Changing a minibinder against a PadR-like regulator

The target is a PadR-like family transcriptional regulator from Corynebacterium.

Target sequence: MAIKHALMALLHSQELSANQLRQHFQEATDEMWPLNIGQVTQTLDRLVRDGLVAEAGTAQGSNGRTVQVYRLSEAGKEALQLWWRTPALRTEDDRDELVTKIVLAANNGVDLLALIDRQRAGVLQKLRALHKQNQDLPEDRSAEKLLYERRIFDLEAEARWLDRVEALAPKTKGAAS

Starting binder sequence: SGLREILYDILGATYETMREIRAAAAEGTPASEKRIPFLQERLAALLAAERNVRDLIQLEDREQFDRNRGGRRQ

Backbone model:
């Protein structure tokens, strides 16, 4: 996952060291995405090179050692504003594994309805597990809650889509009447 | 709420009924074919129940959405 904009967003309100950025990121994401200090420093180096982040002097770290503190540059503020305005749409994957299974089933002697039934069972099993976990989470916009609900909505949509897949006619082979 | 649990139970029953219809058709005996109309009626009822529960879930979500927007100033 590209973390560049997350680090810029954390720098929007305050100047932070690399270790503070890592800590704030993990707190904001409910520890859902582990982030090591090397990833943070590498990303900060690129952001400084690109003029989006600036070194803002030094501070005393928790162990008494001097650490570099960073701030968002004016160019960084503009880039961050653009990022906020830009919808984050999922790009179409080059390959969708489920669609691939469905379109190749007939030519491989696979019973498509049996394949769909197995997919439905897996979707339902996952939905029951996710719902059980989700109902115990607070009704707020925590990262954990958002991720669980998004997966539930996605799988509920997949279940509806599988009904549509079953309803669609087999692909026409050009010579077929 | 318990609406999602109900939805998933209905989906489970729907998928089982679909499998029963296909199995009865594949068996092809007079006895199995007599069951198909009853299974089809059950499927129709389950599909209607599914639509109703999905509508209730959507309504519940809209009510929470409306309450949050209306209560923004509280």
């Amino acid at each position: 996952m590209a973390i560049k904009h997350a680090l810029m967003a954390l720098l929007h309100s305050q100047e932070l060291s690399a270790n503070q950025l890592r800590q704030h990121f993990q707190e904001a994401t409910d520890e859902m995405w582990p982030l090591n200090i090397g990833q943070v420093t590498q990303t900060l180096d690129r952001l400084v090179r690109d003029g989006l982040v600036a070194e803002a002097g030094t501070a005393q770290g928790s162990n008494g050692r001097t650490v570099q503190v960073y701030r968002l540059s004016e160019a960084g503020k503009e880039a961050l504003q653009l990022w906020w305005r830009t919808p984050a749409l999922r790009t179409e994957d080059d390959r969708d594994e489920l669609v691939t299974k469905i379109v190749l089933a007939a030519n491989n002697g696979v019973d498509l309805l049996a394949l769909i039934d197995r997919q439905r069972a897996g979707v339902l099993q996952k939905l029951r597990a996710l719902h059980k976990q989700n109902q115990d989470l607070p009704e707020d916009r925590s990262a954990e809650k958002l991720l669980y609900e998004r997966r539930i909505f996605d799988l509920e949509a997949e279940a509806r889509w599988l009904d549509r897949v079953e309803a669609l006619a087999p692909k026409t082979k050009g010579a077929a009447s | 709420s318990g609406l999602r649990e109900i939805l998933y139970d209905i989906l489970g029953a729907t998928y089982e009924t679909m499998r029963e219809i296909r199995a009865a058709a594949a068996e092809g005996t007079p006895a199995s074919e007599k069951r198909i109309p009853f299974l089809q009626e059950r499927l129709a009822a389950l599909l209607a129940a599914e639509r109703n529960v999905r509508d209730l879930i959507q309504l519940e979500d809209r009510e929470q959405f409306d309450r949050n927007r209306g209560g923004r100033r509280q």

All structures and binding outcomes here are computed predictions, and none comes from an experiment.

What do E5L and R22I do to the starting design? In the binder's first helix, Glu5 rests against target His131, while Arg22 forms salt bridges with target Asp117 and Glu166, near the like-charged Arg120.

Result: The modelled interaction gets much weaker, and the starting design stays. Leu5 still meets His131, but Ile22 has no lasting contact, and binder Arg4 loses its packing. Losing the Arg22 salt bridges is the likely cost, even though binder Arg19 now pairs with Asp117.

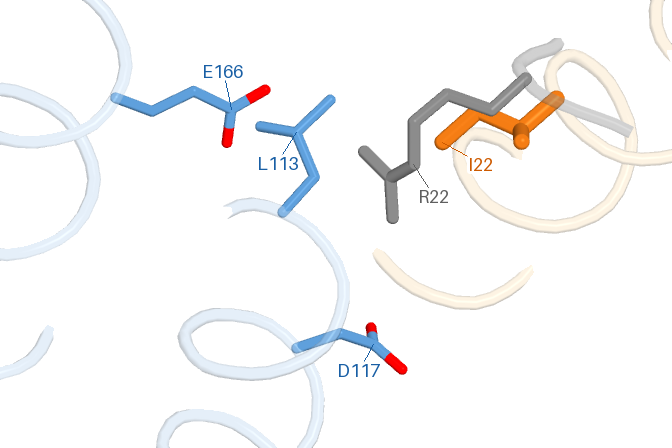
R22I beside target Leu113, Asp117 and Glu166, with the old side chain gray, the new one orange and target residues blue. These views use one predicted model apiece and draw its polar contacts as dashes; the text goes by what most predictions agree on, which may be fewer bonds.

How does a mutant with S1G, R4Q and L7V fare? Binder Arg4 lies against target His131 and Ile152 and forms a salt bridge with Glu156. Binder Ser1 only grazes His131, and Leu7 brushes Glu156.

Result: These changes are predicted to impair binding greatly and are dropped. Gly1 gains a backbone hydrogen bond with His131. Gln4 keeps His131 but leaves Ile152, and only hydrogen-bonds to Glu156. That acidic partner probably favors a positive charge over a neutral amide.

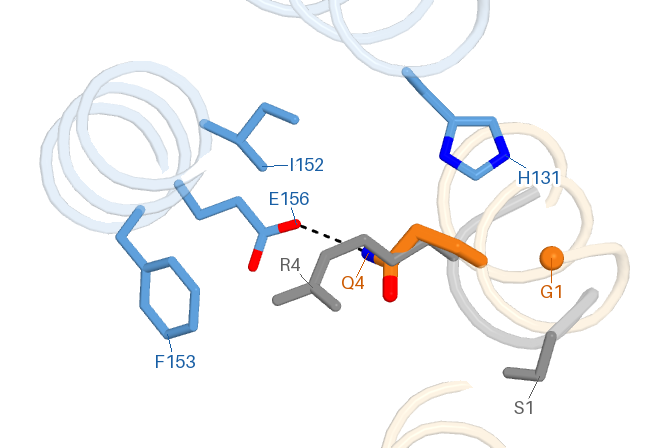
R4Q and S1G near target His131, Ile152, Phe153 and Glu156.

What follows from S1Q and Y8D? Binder Ser1 hardly reaches the target, whereas Tyr8, in the first helix, sits among target Leu124, Leu127, Arg128, His131 and Glu156. It hydrogen-bonds to Glu156 and has a backbone hydrogen bond with Arg128.

Result: Predicted binding is far weaker, so neither change is kept. The binder cannot be placed reliably, leaving no new contacts to read. A short, charged aspartate plausibly fails to cover the leucines and repels Glu156.

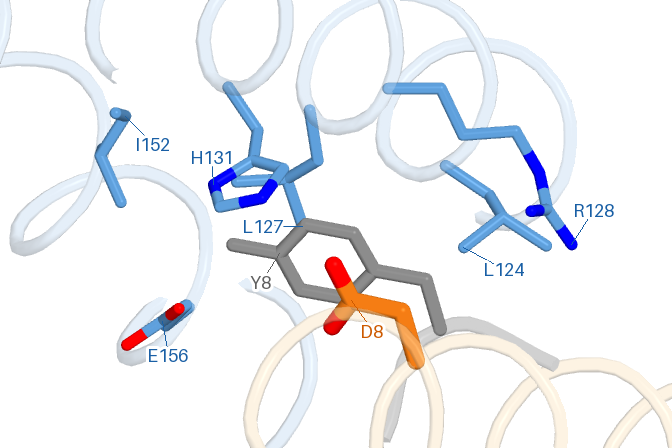
Y8D laid onto the earlier design's pose, among target Leu124, Leu127, His131 and Glu156.

What happens with E5R, Y8M and R19H? Along the binder's first helix, Glu5 touches target His131, Tyr8 occupies the site around target Leu124 and Leu127, and Arg19 leans on target Asp117.

Result: The modelled interaction weakens sharply, and the mutant is set aside with its placement uncertain. Methionine is hydrophobic but lacks tyrosine's ring and hydroxyl, which may matter, although the other changes could share the blame.

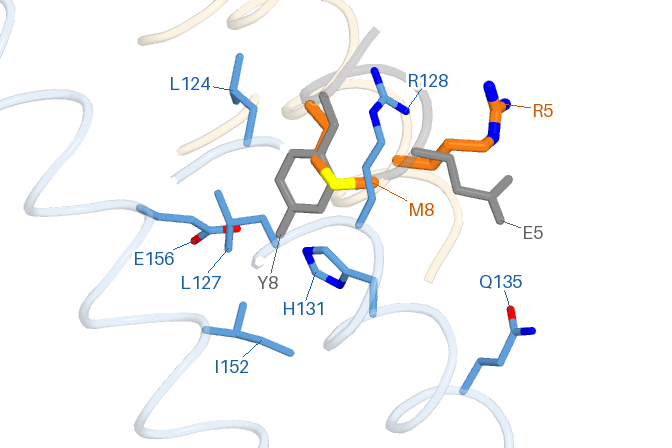
Y8M and E5R near target Leu127, Arg128, His131 and Gln135.

How do Y8W and Y15E affect the design? Binder Tyr8 hydrogen-bonds to target Glu156, and Tyr15, two helical turns along, lies against target Arg120 and Leu124.

Result: The pair is predicted to impair binding severely and is discarded. No dependable pose emerges. Tryptophan may fit the tyrosine site poorly, or glutamate may remove useful hydrophobic cover from Leu124, and this mutant cannot separate the two.

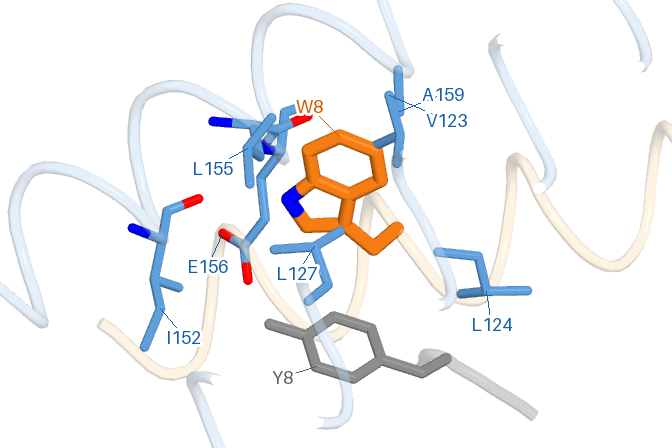
Y8W superimposed on the earlier design's pose, with target Val123, Leu124, Leu127, Leu155 and Glu156.

What comes of S1H, Y8N and G12M? Binder Ser1 and Gly12 only brush target His131 and Leu124, respectively, while Tyr8 presses against both.

Result: Binding is predicted to be much weaker, the pose is unresolved, and the starting design remains. Asparagine is probably too small and polar to replace the ring, and methionine could crowd the space that glycine leaves beside Leu124.

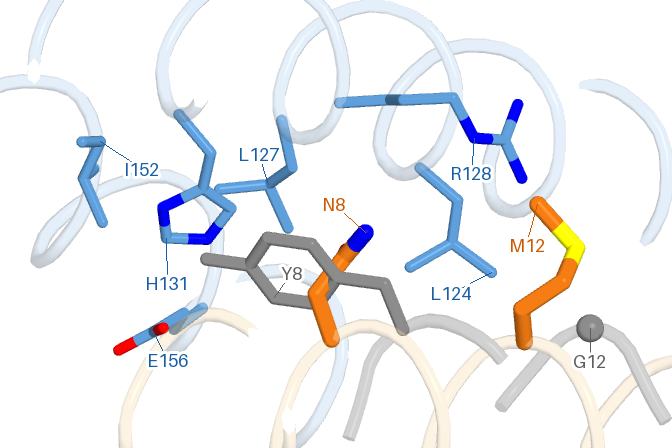
Y8N and G12M beside target Leu124, Leu127, Arg128 and His131.

What about Y8L with R54I? Binder Tyr8 spans the target's leucines and Glu156. Arg54, in the binder's second helix, rests on target Arg160 despite their shared positive charge.

Result: The modelled interaction becomes far weaker, with no trustworthy placement, and both changes are left behind. Any relief from charge repulsion seems outweighed by lost packing or by leucine's inability to hydrogen-bond to Glu156.

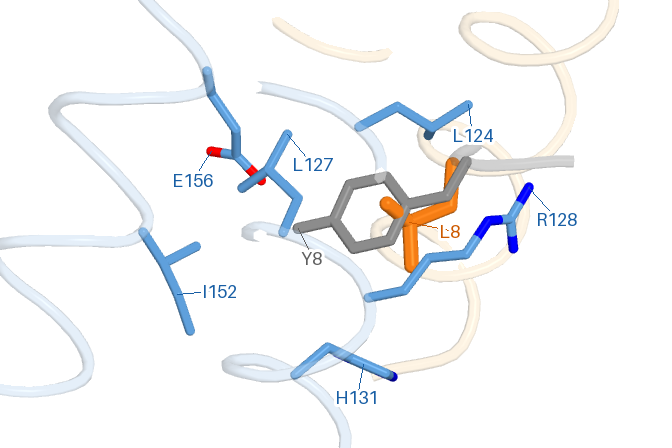
Y8L among target Leu124, Leu127, His131 and Glu156.

How does the binder respond to S1Q, Y8E and Y15E? Its Ser1 skims target His131, while Tyr8 and Tyr15 both lie against target Leu124.

Result: A large loss of binding is predicted, and the mutant is not kept. Its position on the target is uncertain. Swapping both rings for carboxylates likely puts charge against a hydrophobic surface, with Glu8 also facing the target's acidic Glu156.

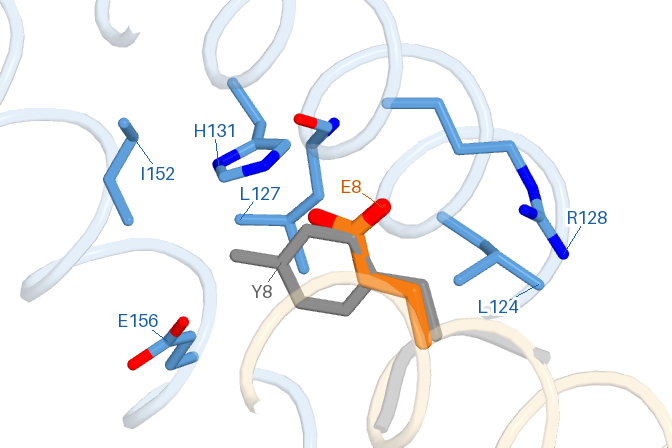
Y8E laid onto the earlier design's pose, near target Leu124, Leu127, Arg128 and Glu156.

What is the effect of R4F and L11N? Binder Arg4 pairs with target Glu156 and touches His131 and Ile152, while binder Leu11 meets target Leu124.

Result: Together they are predicted to impair binding heavily and are dropped. No reliable complex forms in the model. Phenylalanine cannot make a salt bridge, and asparagine is a poor partner for leucine, so either could contribute.

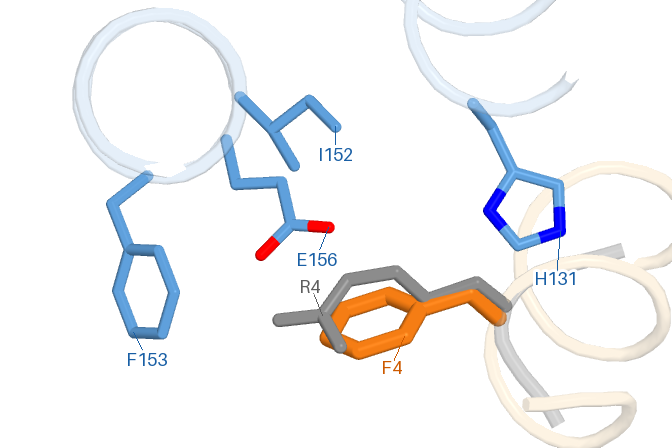
R4F superimposed on the earlier design's pose, with target His131, Ile152, Phe153 and Glu156.

What happens with Y15W and D61Y? Binder Tyr15 lies against target Arg120 and Leu124, and Asp61, in the second helix, scarcely reaches target Phe153.

Result: The modelled interaction gets stronger, and this mutant becomes the best design so far. Trp15 keeps the old partners, reaches target Ala159 and hydrogen-bonds to target Asp163. Tyr61 settles against Phe153. Binder Gln64 gains a hydrogen bond to target Glu139, while binder Leu11 leaves Leu124. The broad indole with its NH donor and the new aromatic pairing are both plausible contributors.

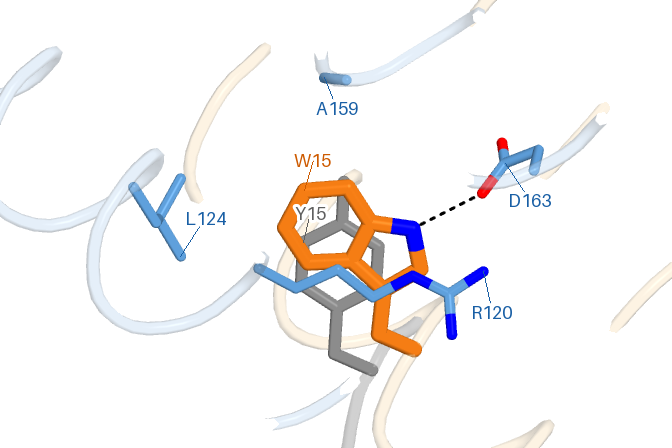
Y15W beside target Arg120, Leu124, Ala159 and Asp163.

How do M18F, F65W and R69N affect this new design? Binder Met18, in the first helix, grazes target Arg120 and Glu166. Phe65 and Arg69, in the second, have no lasting target contact.

Result: The changes are predicted to improve binding, and all three join the best design so far. Phe18 rests against target Arg120 and Asp163, Trp65 and Asn69 still lack steady contact, and the Gln64 hydrogen bond disappears. Added packing at position 18 may help, but its contribution is not isolated.

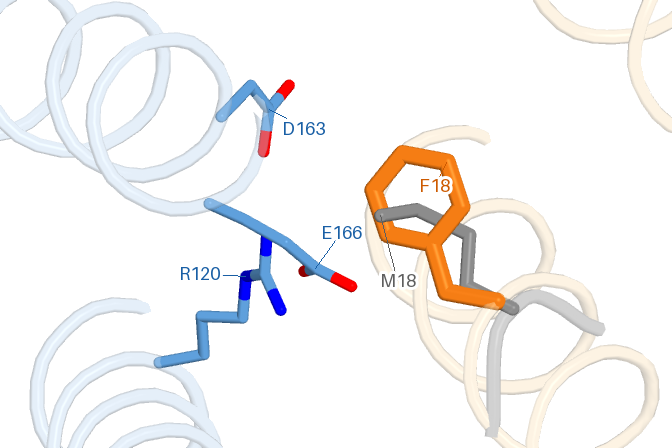
M18F near target Arg120, Asp163 and Glu166.

What do Y8R and F18N do? Binder Tyr8 still covers the target's leucines and hydrogen-bonds to Glu156, while Phe18 touches target Arg120 and Asp163.

Result: Predicted binding falls steeply, so both rings stay. The mutant has no dependable pose. A flexible, charged arginine may suit the leucines poorly even with Glu156 nearby, and the small Asn18 may add to the loss.

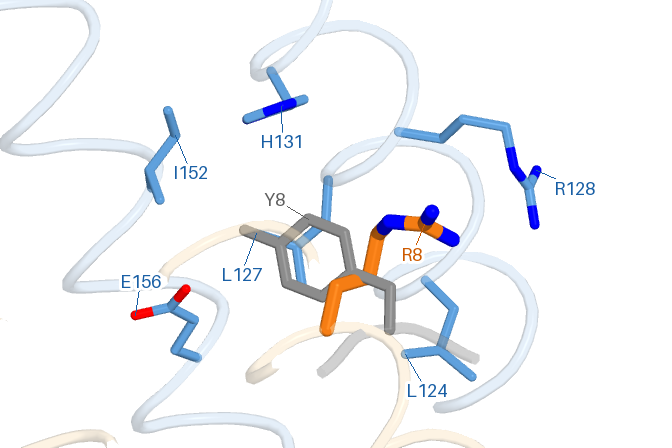
Y8R among target Leu124, Leu127, Arg128 and Glu156.

How does a mutant with S1K and F18R compare? Binder Ser1 brushes target His131 and Gln135, and Phe18 sits against target Arg120 and Asp163.

Result: The modelled interaction is essentially unchanged, and the best design so far stands. Lys1 finds no steady partner, and Arg18 loses the ring's packing while sitting near the like-charged Arg120. The contacts do not explain this tolerance, which suggests that a ring at position 18 is not essential.

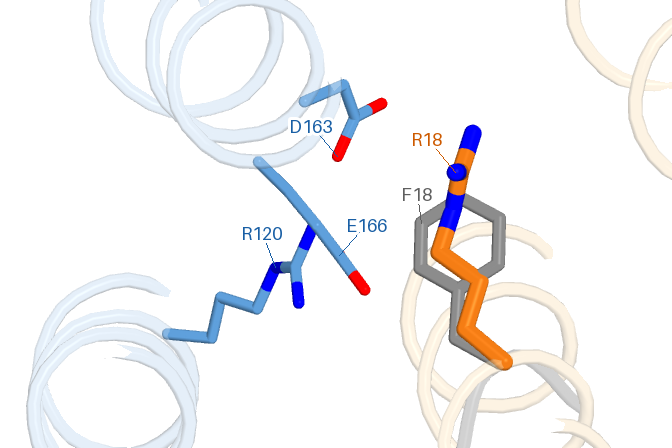
F18R beside target Arg120, Asp163 and Glu166.

What follows from R22N and Y61F? Binder Arg22 touches target Leu113 and forms salt bridges with Asp117 and Glu166, while binder Tyr61 meets target Phe153.

Result: This pair is predicted to impair binding greatly and is discarded. Phe61 keeps the Phe153 contact, but Asn22 offers only a hydrogen bond to Glu166. The loss of arginine's reach and charge is therefore the likelier cause.

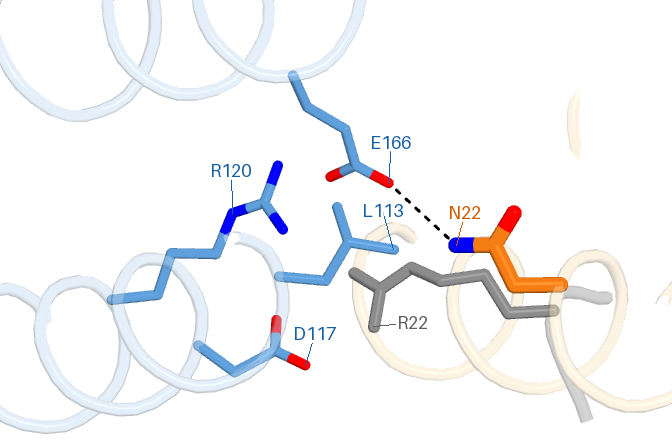
R22N near target Leu113, Asp117, Arg120 and Glu166.

What comes of Y8F, F18Y and R54K? Binder Tyr8 hydrogen-bonds to target Glu156 beside the leucines, Phe18 touches target Arg120 and Asp163, and Arg54 leans on target Arg160.

Result: The modelled interaction gets weaker, and the changes are not kept. Phe8 retains most of the packing but loses target Leu124 and the hydrogen bond. Tyr18 keeps only Asp163, and Lys54 no longer rests on Arg160. Binder Glu50 gains a salt bridge with Arg160, and binder Gln64 touches target Glu139. The missing hydroxyl at position 8 may matter, alongside the thinner packing.

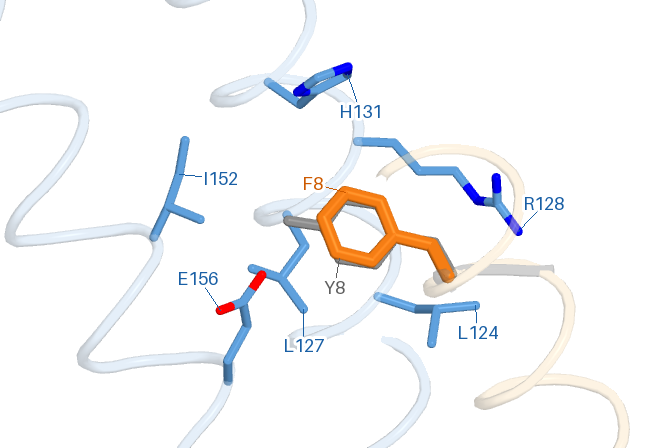
Y8F among target Leu124, Leu127, His131 and Glu156.

What about S1R, R4Q and E5H? Binder Ser1 skims target His131 and Gln135. Binder Glu5 and Arg4 both rest on His131, with Arg4 also touching target Ile152 and pairing with Glu156.

Result: The mutant is predicted to bind more weakly and is set aside. Arg1 and His5 make only glancing contacts, and Gln4 keeps just His131, though binder Gln64 regains its hydrogen bond to target Glu139. As in the earlier R4Q mutant, the lost salt bridge is a likely cost.

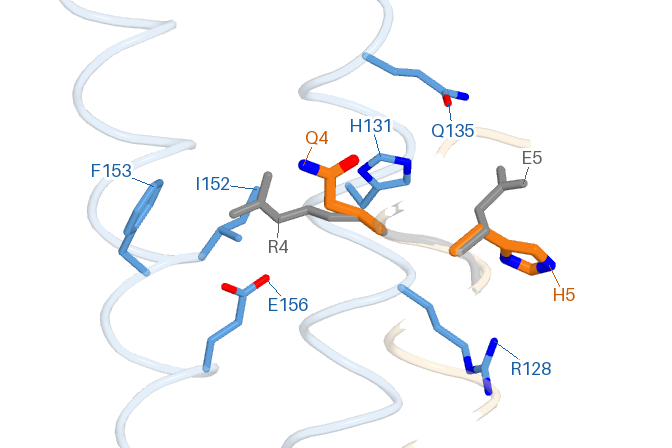
R4Q and E5H beside target Arg128, His131, Ile152 and Glu156.

How do D9N, W15E and Y61W fare? Binder Asp9 forms a salt bridge with target Arg128, and Tyr61 meets target Phe153. Binder Trp15 covers target Arg120, Leu124 and Ala159 and hydrogen-bonds to Asp163.

Result: The modelled interaction weakens greatly, and none is carried forward. Asn9 holds Arg128 by a hydrogen bond, Trp61 stays on Phe153, and Glu15 keeps only Arg120. Binder Leu7 and Phe18 gain some packing, while binder Glu50 approaches the like-charged Asp163. Replacing the indole with an acid near Asp163 probably hurts, as may losing the salt bridge.

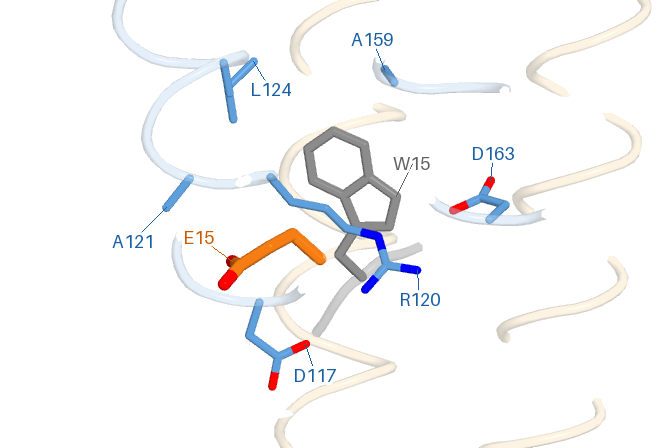
W15E near target Arg120, Leu124, Ala159 and Asp163.

What is the effect of Y8T and R22K? Binder Tyr8 contacts target Leu124, Leu127, Arg128, His131 and Glu156, while Arg22 touches target Leu113 and pairs with Asp117 and Glu166.

Result: These changes are predicted to impair binding severely and are dropped. Thr8 reaches only Leu127 and His131, hydrogen-bonding to the latter. Lys22 keeps Glu166 but loses Asp117 and Leu113. Binder Arg4 shifts its packing to target Phe153, and binder Phe18 leaves target Arg120. Threonine seems too small for its site, and lysine may be unable to span both acids as arginine's broad tip does.

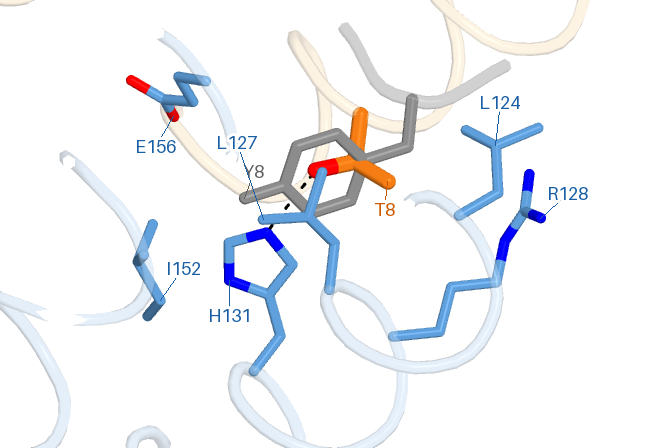
Y8T among target Leu124, Leu127, His131 and Glu156.

The best design overall carries Y15W, M18F, D61Y, F65W and R69N. It is predicted to bind far better than the start, and its interface is modelled with confidence.

Final binder sequence: SGLREILYDILGATWETFREIRAAAAEGTPASEKRIPFLQERLAALLAAERNVRDLIQLEYREQWDRNNGGRRQ

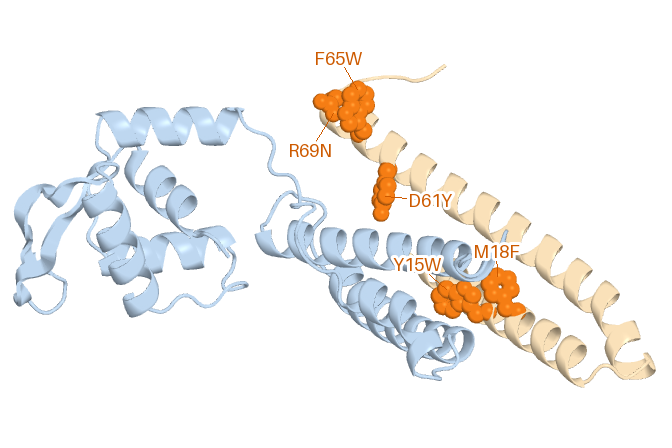
The whole final complex, with the target pale blue, the binder pale orange and side chains that differ from the start as orange spheres.

The predictions favor a binder whose first helix presents aromatic side chains flanked by charged ones. Tyr8 covers target Leu124 and Leu127 while hydrogen-bonding to Glu156, and Trp15 covers target Arg120, Leu124 and Ala159 while hydrogen-bonding to Asp163. Around them, the favored pairings are binder Arg4 with target Glu156, binder Asp9 with target Arg128, and binder Arg22 with target Asp117 and Glu166. Binder position 18 suits phenylalanine but appears to tolerate arginine, and an aromatic ring at position 61 reaches target Phe153.

The predictions argue against replacing binder Tyr8, even with another ring, placing an acid at position 15, or giving up either Arg4 or Arg22. Because every mutant combines changes, these preferences are inferred from recurring patterns.